# A nanobody against Clostridium FliT, edit by edit

Our target is the flagellar protein FliT from Clostridium: MKLDLERDMENLRDVTCELIDKLQKNDYDALENLMDERQKLLDNLEKLHCTKERYRDAIDQFQVITFQQKLSKIMAEKKHKLREKIDDISRRKSLTKGYNKHIGASIFSKKI

Our starting binder is this nanobody: QVQLVESGGGLVQAGGSLRLSCAASERIISFLYVGWFRQAPGKEREFVAAIEVFEEDTDYADSVKGRFTISRDNNKNTISLQMNSLKPEDTAVYYCAATRKDTDPRPEEGYDHWGQGTQVTVSS

Folding the sequences together gives this model.
């Protein structure tokens, strides 16, 4: 049924936009549920037996690519900003304590 | 199918303030950019301000920079334009516009959805 394709594509866009907004606000409370919902929609879309043209038309109608690209950029930026913050904290702690020894990127090992 | 509705226009004396709001029939987070444009009588429509919806990065025309502030109001699902220190040259019809395209937000050609406009008149 055509309602399944277009419905799932619209829901995919809406969940993707919600994920982008939550990540931008550093609001992680709903992320697991939203990511699970998004994955379920992707799995359902993969199982649909529609023509390639119908898939392409629905992707274009709901701008799925645009928001997928935005989500990917924000996820990459968040990982980068976390790394920069960790490096900055290590540099400040070394200067504060007069610590000149470079312990390097072992911060993940030491934080456990 | 997207409907944008501007509000908050009116008559104000020079030096005064107005706050415009743009409401959408869909959630604001379904757009990538929202912008404000204006058209004075006998002139071409010009860019005023734009906001990237998620990062809330803003861009302003030189003529309004420092006086106007575009912002997202998450509680009301609106984009607002706070206009301070208004001048008679700010008199125009102000239009809200929105797009889902990842393009330059300054040219009006990048926007797919437009409001009907709200009149702002600044008397001397």
């Amino acid at each position: 049924m055509k309602l399944d394709l277009e419905r799932d594509m619209e829901n995919l866009r809406d969940v993707t936009c919600e994920l982008i907004d939550k990540l931008q606000k550093n609001d992680y409370d709903a992320l697991e549920n939203l990511m699970d919902e998004r994955q379920k929609l992707l799995d359902n879309l993969e199982k649909l037996h529609c023509t390639k043209e119908r898939y392409r038309d629905a992707i274009d109608q709901f701008q799925v690519i645009t928001f997928q690209q935005k989500l990917s950029k924000i996820m990459a930026e968040k990982k980068h900003k976390l790394r920069e913050k960790i490096d900055d904290i290590s540099r400040r702690k070394s200067l504060t304590k007069g610590y000149n020894k470079h312990i390097g990127a072992s911060i993940f090992s030491k934080k456990i | 199918q997207v409907q944008l509705v501007e509000s908050g226009g009116g008559l104000v004396q020079a030096g005064g303030s107005l706050r415009l709001s743009c409401a959408a029939s869909e959630r604001i987070i379904s757009f990538l950019y929202v912008g404000w444009f204006r058209q004075a009588p006998g002139k071409e429509r010009e860019f005023v301000a734009a906001i990237e919806v998620f990062e809330e990065d803003t861009d302003y025309a030189d003529s309004v920079k420092g006086r106007f502030t575009i912002s997202r109001d998450n509680n009301k699902n609106t984009i607002s334009l706070q206009m301070n220190s208004l001048k008679p040259e700010d008199t125009a019809v102000y239009y809200c516009a929105a797009t889902r395209k990842d393009t330059d937000p300054r040219p009006e050609e990048g926007y797919d959805h437009w409001g009907q406009g709200t009149q702002v008149t600044v008397s001397s």

The site is a mostly helical face of FliT. One stretch runs from R13 to K25 and includes C17, I20 and the acids D14, E18 and D21. The other supplies Q63, T66, F67, K70 and K73. We number residues sequentially along each chain, without an antibody numbering scheme.

Every structure and outcome here is computed, and none has experimental support. We compare each variant with the reference, meaning the best design so far.

## Around the target's F67 and K70

We begin with I to M at position 29, F to I at position 54 and R to P at position 100. This variant is predicted to bind far worse, and it has no reliable placement on FliT. In the reference, binder I29 in CDR1 rests against target C17, E18 and D21. Binder F54 in CDR2 bridges both stretches, touching C17, I20, D21, F67 and K70, while R100 in CDR3 lies on Q63 and F67. With all three loops altered, we cannot single out a cause.

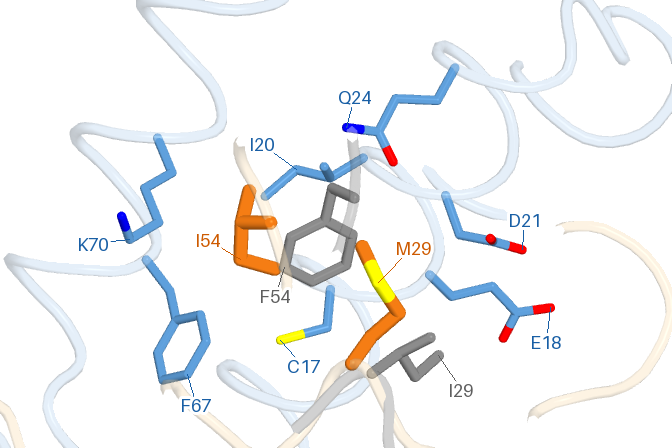
F to I at binder position 54 and I to M at 29, with old side chains gray, new ones orange, and target residues, including C17, D21 and F67, blue. Dashes in these pictures mark polar contacts in a single prediction; the text counts only contacts that most of the models share.

Now take L to I at position 32, F to Y at position 54 and E to D at position 55. Computed binding falls sharply, again without a dependable complex. All three original residues meet target K70: L32 and F54 lie against it, and E55 forms a salt bridge. Moving a branch, adding a hydroxyl and shortening an acid look like modest changes, but together they may spoil the fit around that lysine.

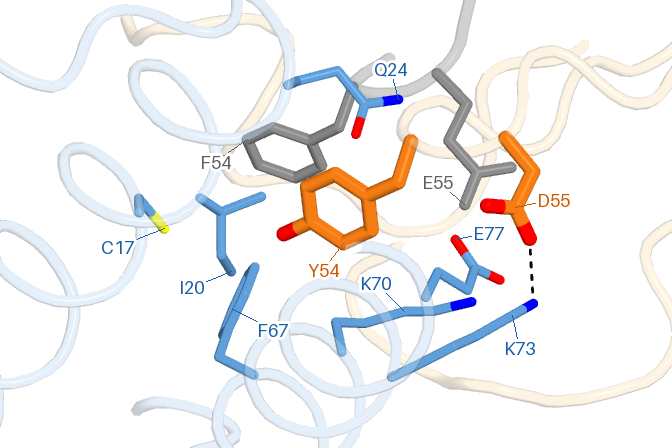
F to Y at binder position 54 and E to D at 55, near target I20, F67 and K70.

Next comes R to A at position 100, alone. The modelled interaction gets much stronger, and this variant becomes the reference. The arginine held its positive charge close to target R13. Alanine still touches Q63 and F67, so the likely benefit is relief from repulsion with the packing preserved. Elsewhere, binder E26 gains a salt bridge with R13, and binder E55 no longer touches target Q24 or sits near the like charge of E77.

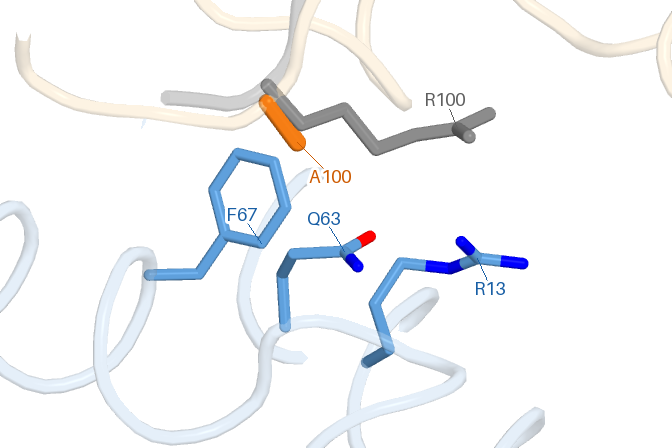
R to A at binder position 100, with target R13, Q63 and F67.

## CDR1 and the stretch from R13 to D21

What about S to R at position 30? Computed binding is essentially unchanged, so we keep the reference. The serine only brushes target R13, D14 and F67. Arginine forms salt bridges with E10 and D14, but it also lies against the positive R13. Meanwhile, binder E26 loses its bridge to R13, and F54 loses contact with C17. The gains and losses seem to cancel.

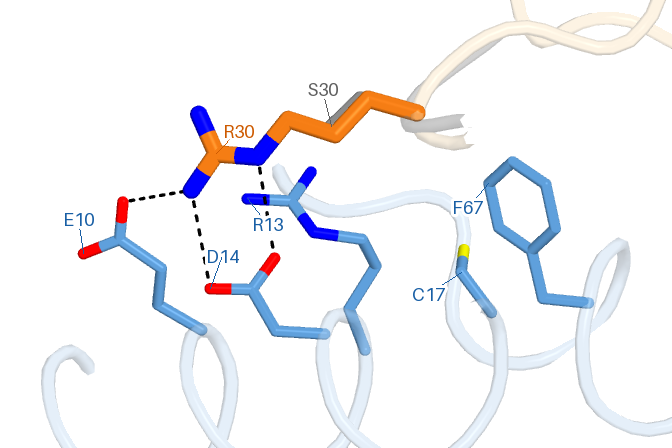
S to R at binder position 30, with target E10, R13 and D14.

Moving one residue along, we try F to S at position 31. This is computed to be strongly unfavorable, leaving no trustworthy binding geometry. The phenylalanine only grazes target F67, so its contacts do not explain the loss. Perhaps its bulk supports the shape of CDR1.

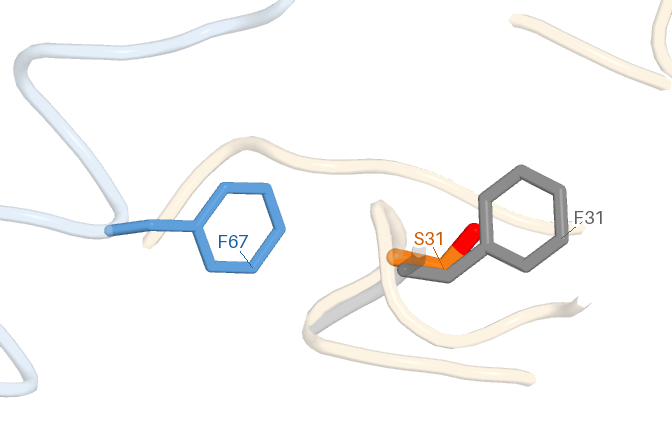
F to S at binder position 31, overlaid on the reference pose beside target F67.

Back at the neighboring serine, S to I at position 30 is expected to reduce affinity greatly. The prediction does not settle on a complex. Serine and arginine can both donate hydrogen bonds near target R13 and D14. Isoleucine cannot, and its branch next to the backbone may also crowd the loop.

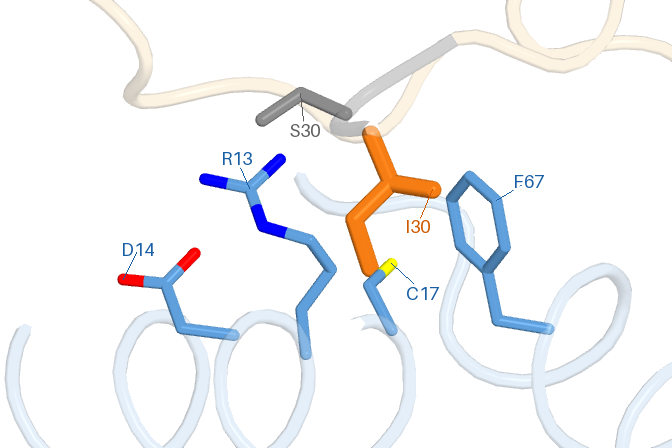
S to I at binder position 30, overlaid on the reference pose near target R13, D14 and C17.

Here is a combination: R to K at position 27, I to V at position 29 and E to R at position 55. The modelled interaction gets weaker. Binder R27 had a salt bridge with target E18, which the lysine hardly reaches. The shorter valine keeps D21 but gives up C17 and E18. Reversing the charge at 55 trades a bridge with target K70 for one with E77, and binder F54 also loses K70. Any of these changes could contribute.

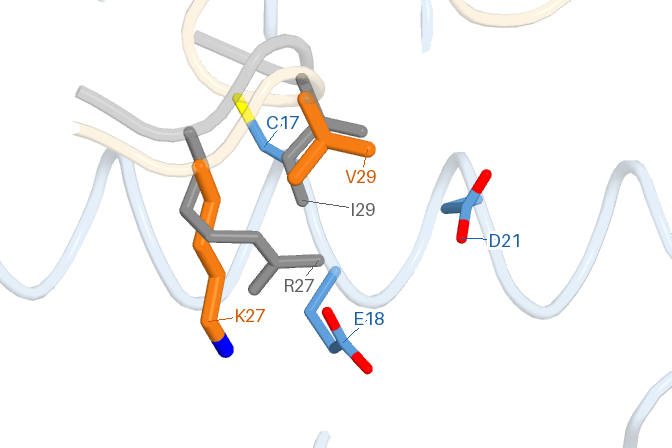
I to V at binder position 29 and R to K at 27, with target C17, E18 and D21.

## The side chains facing F67

Consider E to L at position 26, F to Y at position 31 and L to T at position 32. Together they are predicted to bind much worse, with no credible arrangement on the target. Leucine cannot replace the salt bridge from binder E26 to target R13. Tyrosine adds a hydroxyl to the ring near F67, and threonine offers less hydrocarbon to K70. Their separate effects remain unknown.

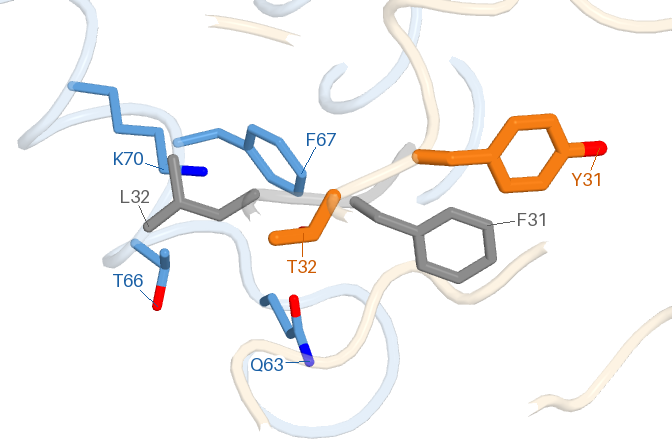
L to T at binder position 32 and F to Y at 31, near target T66, F67 and K70.

In CDR2, we make the single edit F to T at position 54. Computed binding drops steeply, and the nanobody's placement becomes uncertain. This time we can attribute the loss to one position. A small polar side chain probably cannot cover the surface that the ring spans, from target C17 and I20 across to F67 and K70.

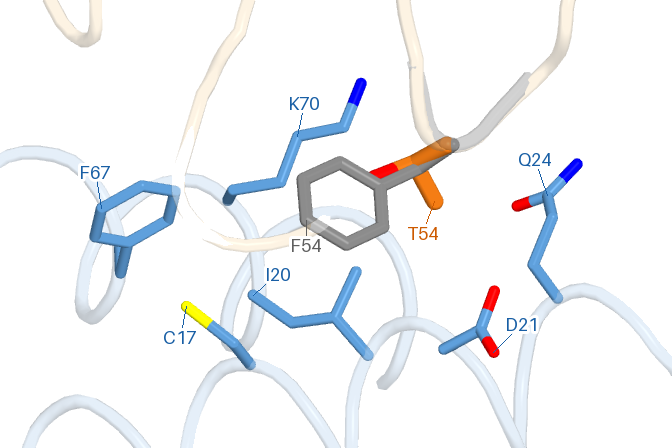
F to T at binder position 54, overlaid on the reference pose among target C17, I20, F67 and K70.

Then we try F to V at position 31. It is computed to be highly unfavorable, and no convincing complex emerges. Valine is hydrophobic, yet it fares as poorly as serine did. With so little contact to target F67 at stake, we can infer that size or shape matters here, possibly within the binder itself.

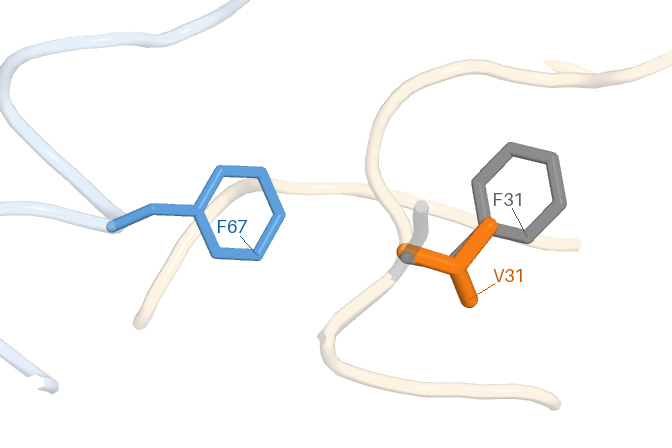
F to V at binder position 31, overlaid on the reference pose beside target F67.

Now we combine R to K at position 27, F to M at position 31 and A to P at position 100. This variant is predicted to bind better, and all three edits pass into the new reference. The contacts offer little explanation. Lysine makes only slight contact with target E18, where arginine had a salt bridge. Methionine skims F67 as the ring did, and proline keeps alanine's contacts with Q63 and F67.

Methionine may be long enough to fill space that serine and valine leave empty, and proline may stiffen CDR3, but no edit can take sole credit. Notice that K27 and P100 each appeared earlier in an unfavorable combination. A poor group result does not rule out every member.

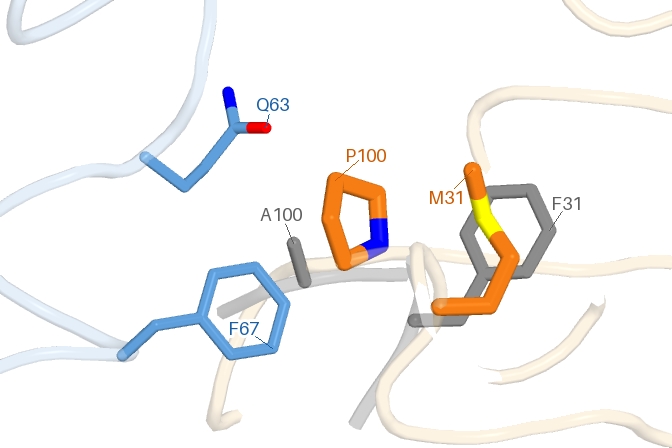
A to P at binder position 100 and F to M at 31, with target Q63 and F67.

## Along CDR1 and into CDR2

Our next edit is I to P at position 29. The modelled interaction becomes far weaker. Isoleucine lay against target C17, E18 and D21, whereas proline makes no persistent contact with FliT and may also distort the loop. Binder E55 picks up a salt bridge with target K73, which evidently does not compensate.

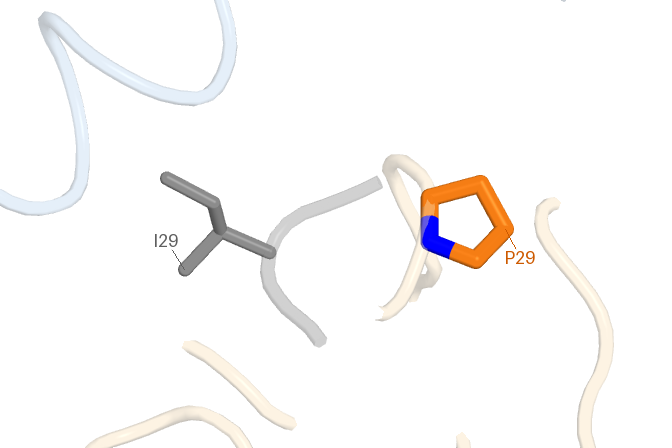
I to P at binder position 29, with the reference binder overlaid on the variant's pose.

With L to H at position 32, computed binding goes down a long way, and the pose is no longer reliable. The leucine rests against target K70. Remember that a lysine has a hydrocarbon stem as well as a charged tip. A flat, polar imidazole probably suits that stem less well.

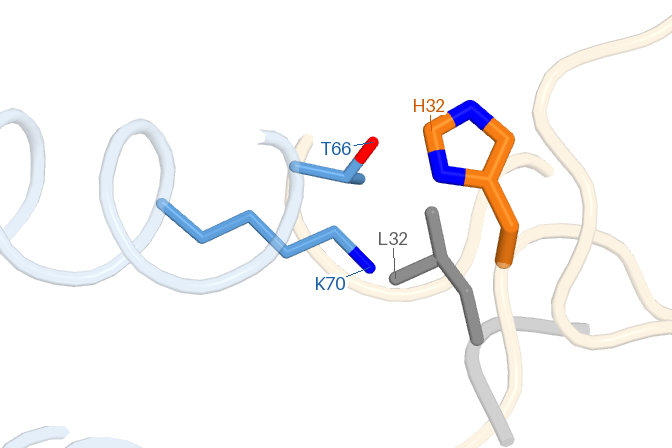
L to H at binder position 32, with target T66 and K70.

We also try S to H at position 30. This is expected to enhance affinity, and it joins the reference. Where serine only brushed target R13, C17 and F67, histidine lies against R13 and C17 and hydrogen bonds to D14. It plausibly supplies the polar group that isoleucine lacks and more surface than serine. Being mostly neutral, it would also avoid arginine's repulsion from R13.

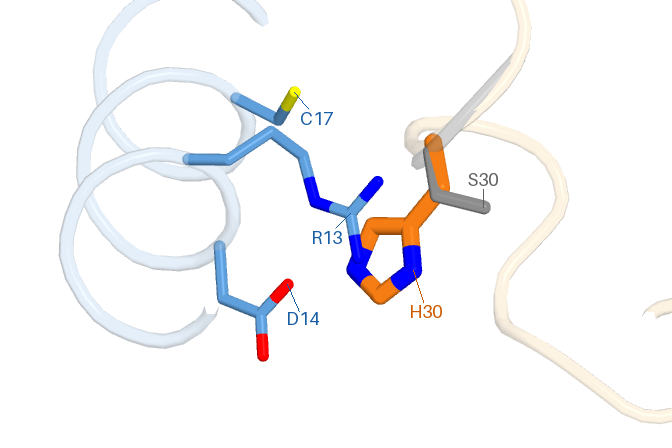
S to H at binder position 30, with target R13, D14 and C17.

Now take I to L at position 29, F to L at position 54 and P to R at position 100. The variant is predicted to bind far worse, and its position on FliT is unresolved. It reshapes the side chain on target C17, E18 and D21, and removes the ring from I20, D21, F67 and K70. It also restores the arginine that sat near R13. Each is a plausible cost.

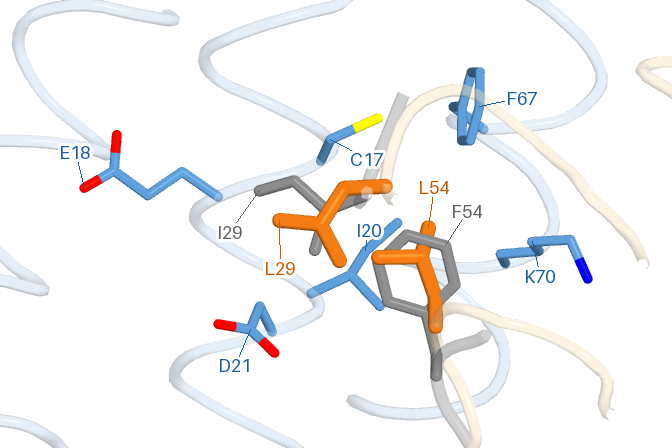
F to L at binder position 54 and I to L at 29, near target C17, I20, D21 and F67.

On its own, I to L at position 29 is computed to be unfavorable, though less so than that combination. Leucine keeps target D21 but loses C17 and E18, just as valine did. Binder K27, which has a salt bridge with E18 in the current reference, loses it too. Leucine and isoleucine are isomers, so the fit seems to depend on where the side chain branches.

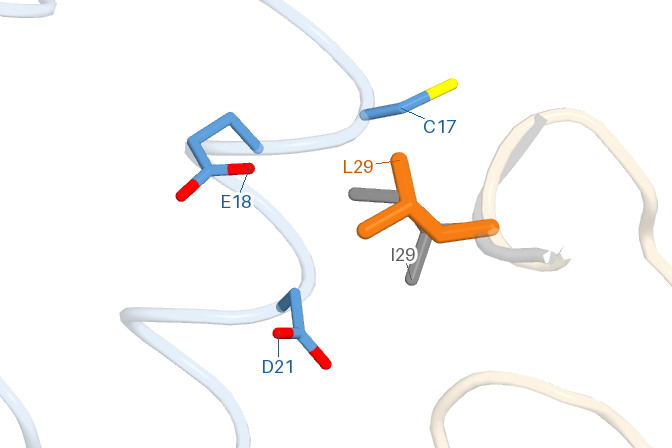
I to L at binder position 29, with target C17, E18 and D21.

In CDR2, E to V at position 52 makes the modelled interaction weaker. The glutamate formed a salt bridge with target K70, and valine has no lasting contact with FliT. Binder L32 gains contact with target F67, but that apparently does not make up for the lost charge pair.

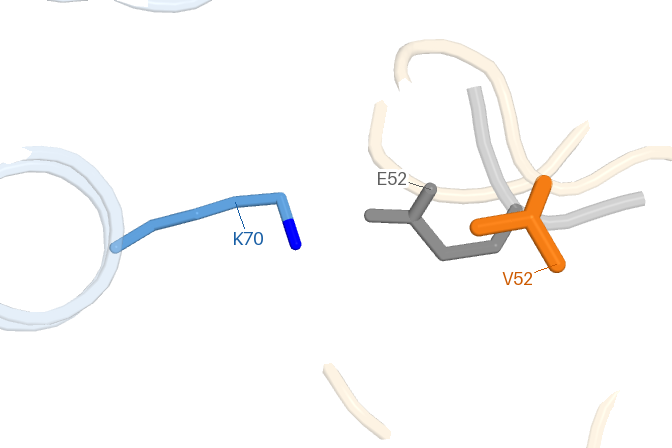
E to V at binder position 52, with target K70.

## The interface as a whole

The best design overall is the reference carrying H30. It is predicted to bind far better than the start, with a confidently modelled interface. Its net edits are R to K at position 27, S to H at position 30, F to M at position 31 and R to P at position 100.

Here is its sequence: QVQLVESGGGLVQAGGSLRLSCAASEKIIHMLYVGWFRQAPGKEREFVAAIEVFEEDTDYADSVKGRFTISRDNNKNTISLQMNSLKPEDTAVYYCAATPKDTDPRPEEGYDHWGQGTQVTVSS

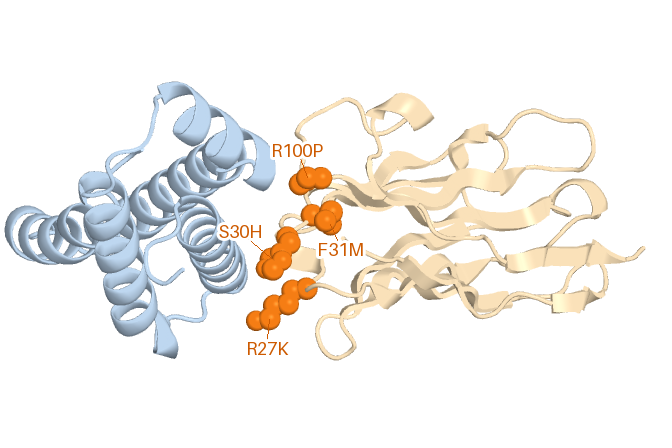
The final complex, with FliT pale blue, the nanobody pale orange and the side chains that differ from the start as orange spheres.

So what does this target want? The predictions favor a hydrophobic center, with phenylalanine at binder position 54 against target I20, D21, F67 and K70. They favor isoleucine at 29 on C17, E18 and D21, and leucine at 32 against K70. Position 30 does best with histidine, which both packs and hydrogen bonds to D14. Position 31 appears to need a large nonpolar side chain, such as phenylalanine or methionine, despite its slight contact. Position 100 suits a compact, uncharged residue on Q63 and F67.

Around that center, the preferred model pairs opposite charges. Binder E26 meets target R13, K27 meets E18, and framework R72 meets D21 despite the nearby K25. Binder E52 and E55 both meet K70, with E55 also reaching K73. Of these pairs, only E52's is tested by a single edit at that position.

The predictions argue against arginine at 100 near target R13, small side chains at 31, threonine at 54, isoleucine at 30, histidine at 32 and removing the acid at 52. At 29 they disfavor proline, and even a substitute as similar as leucine.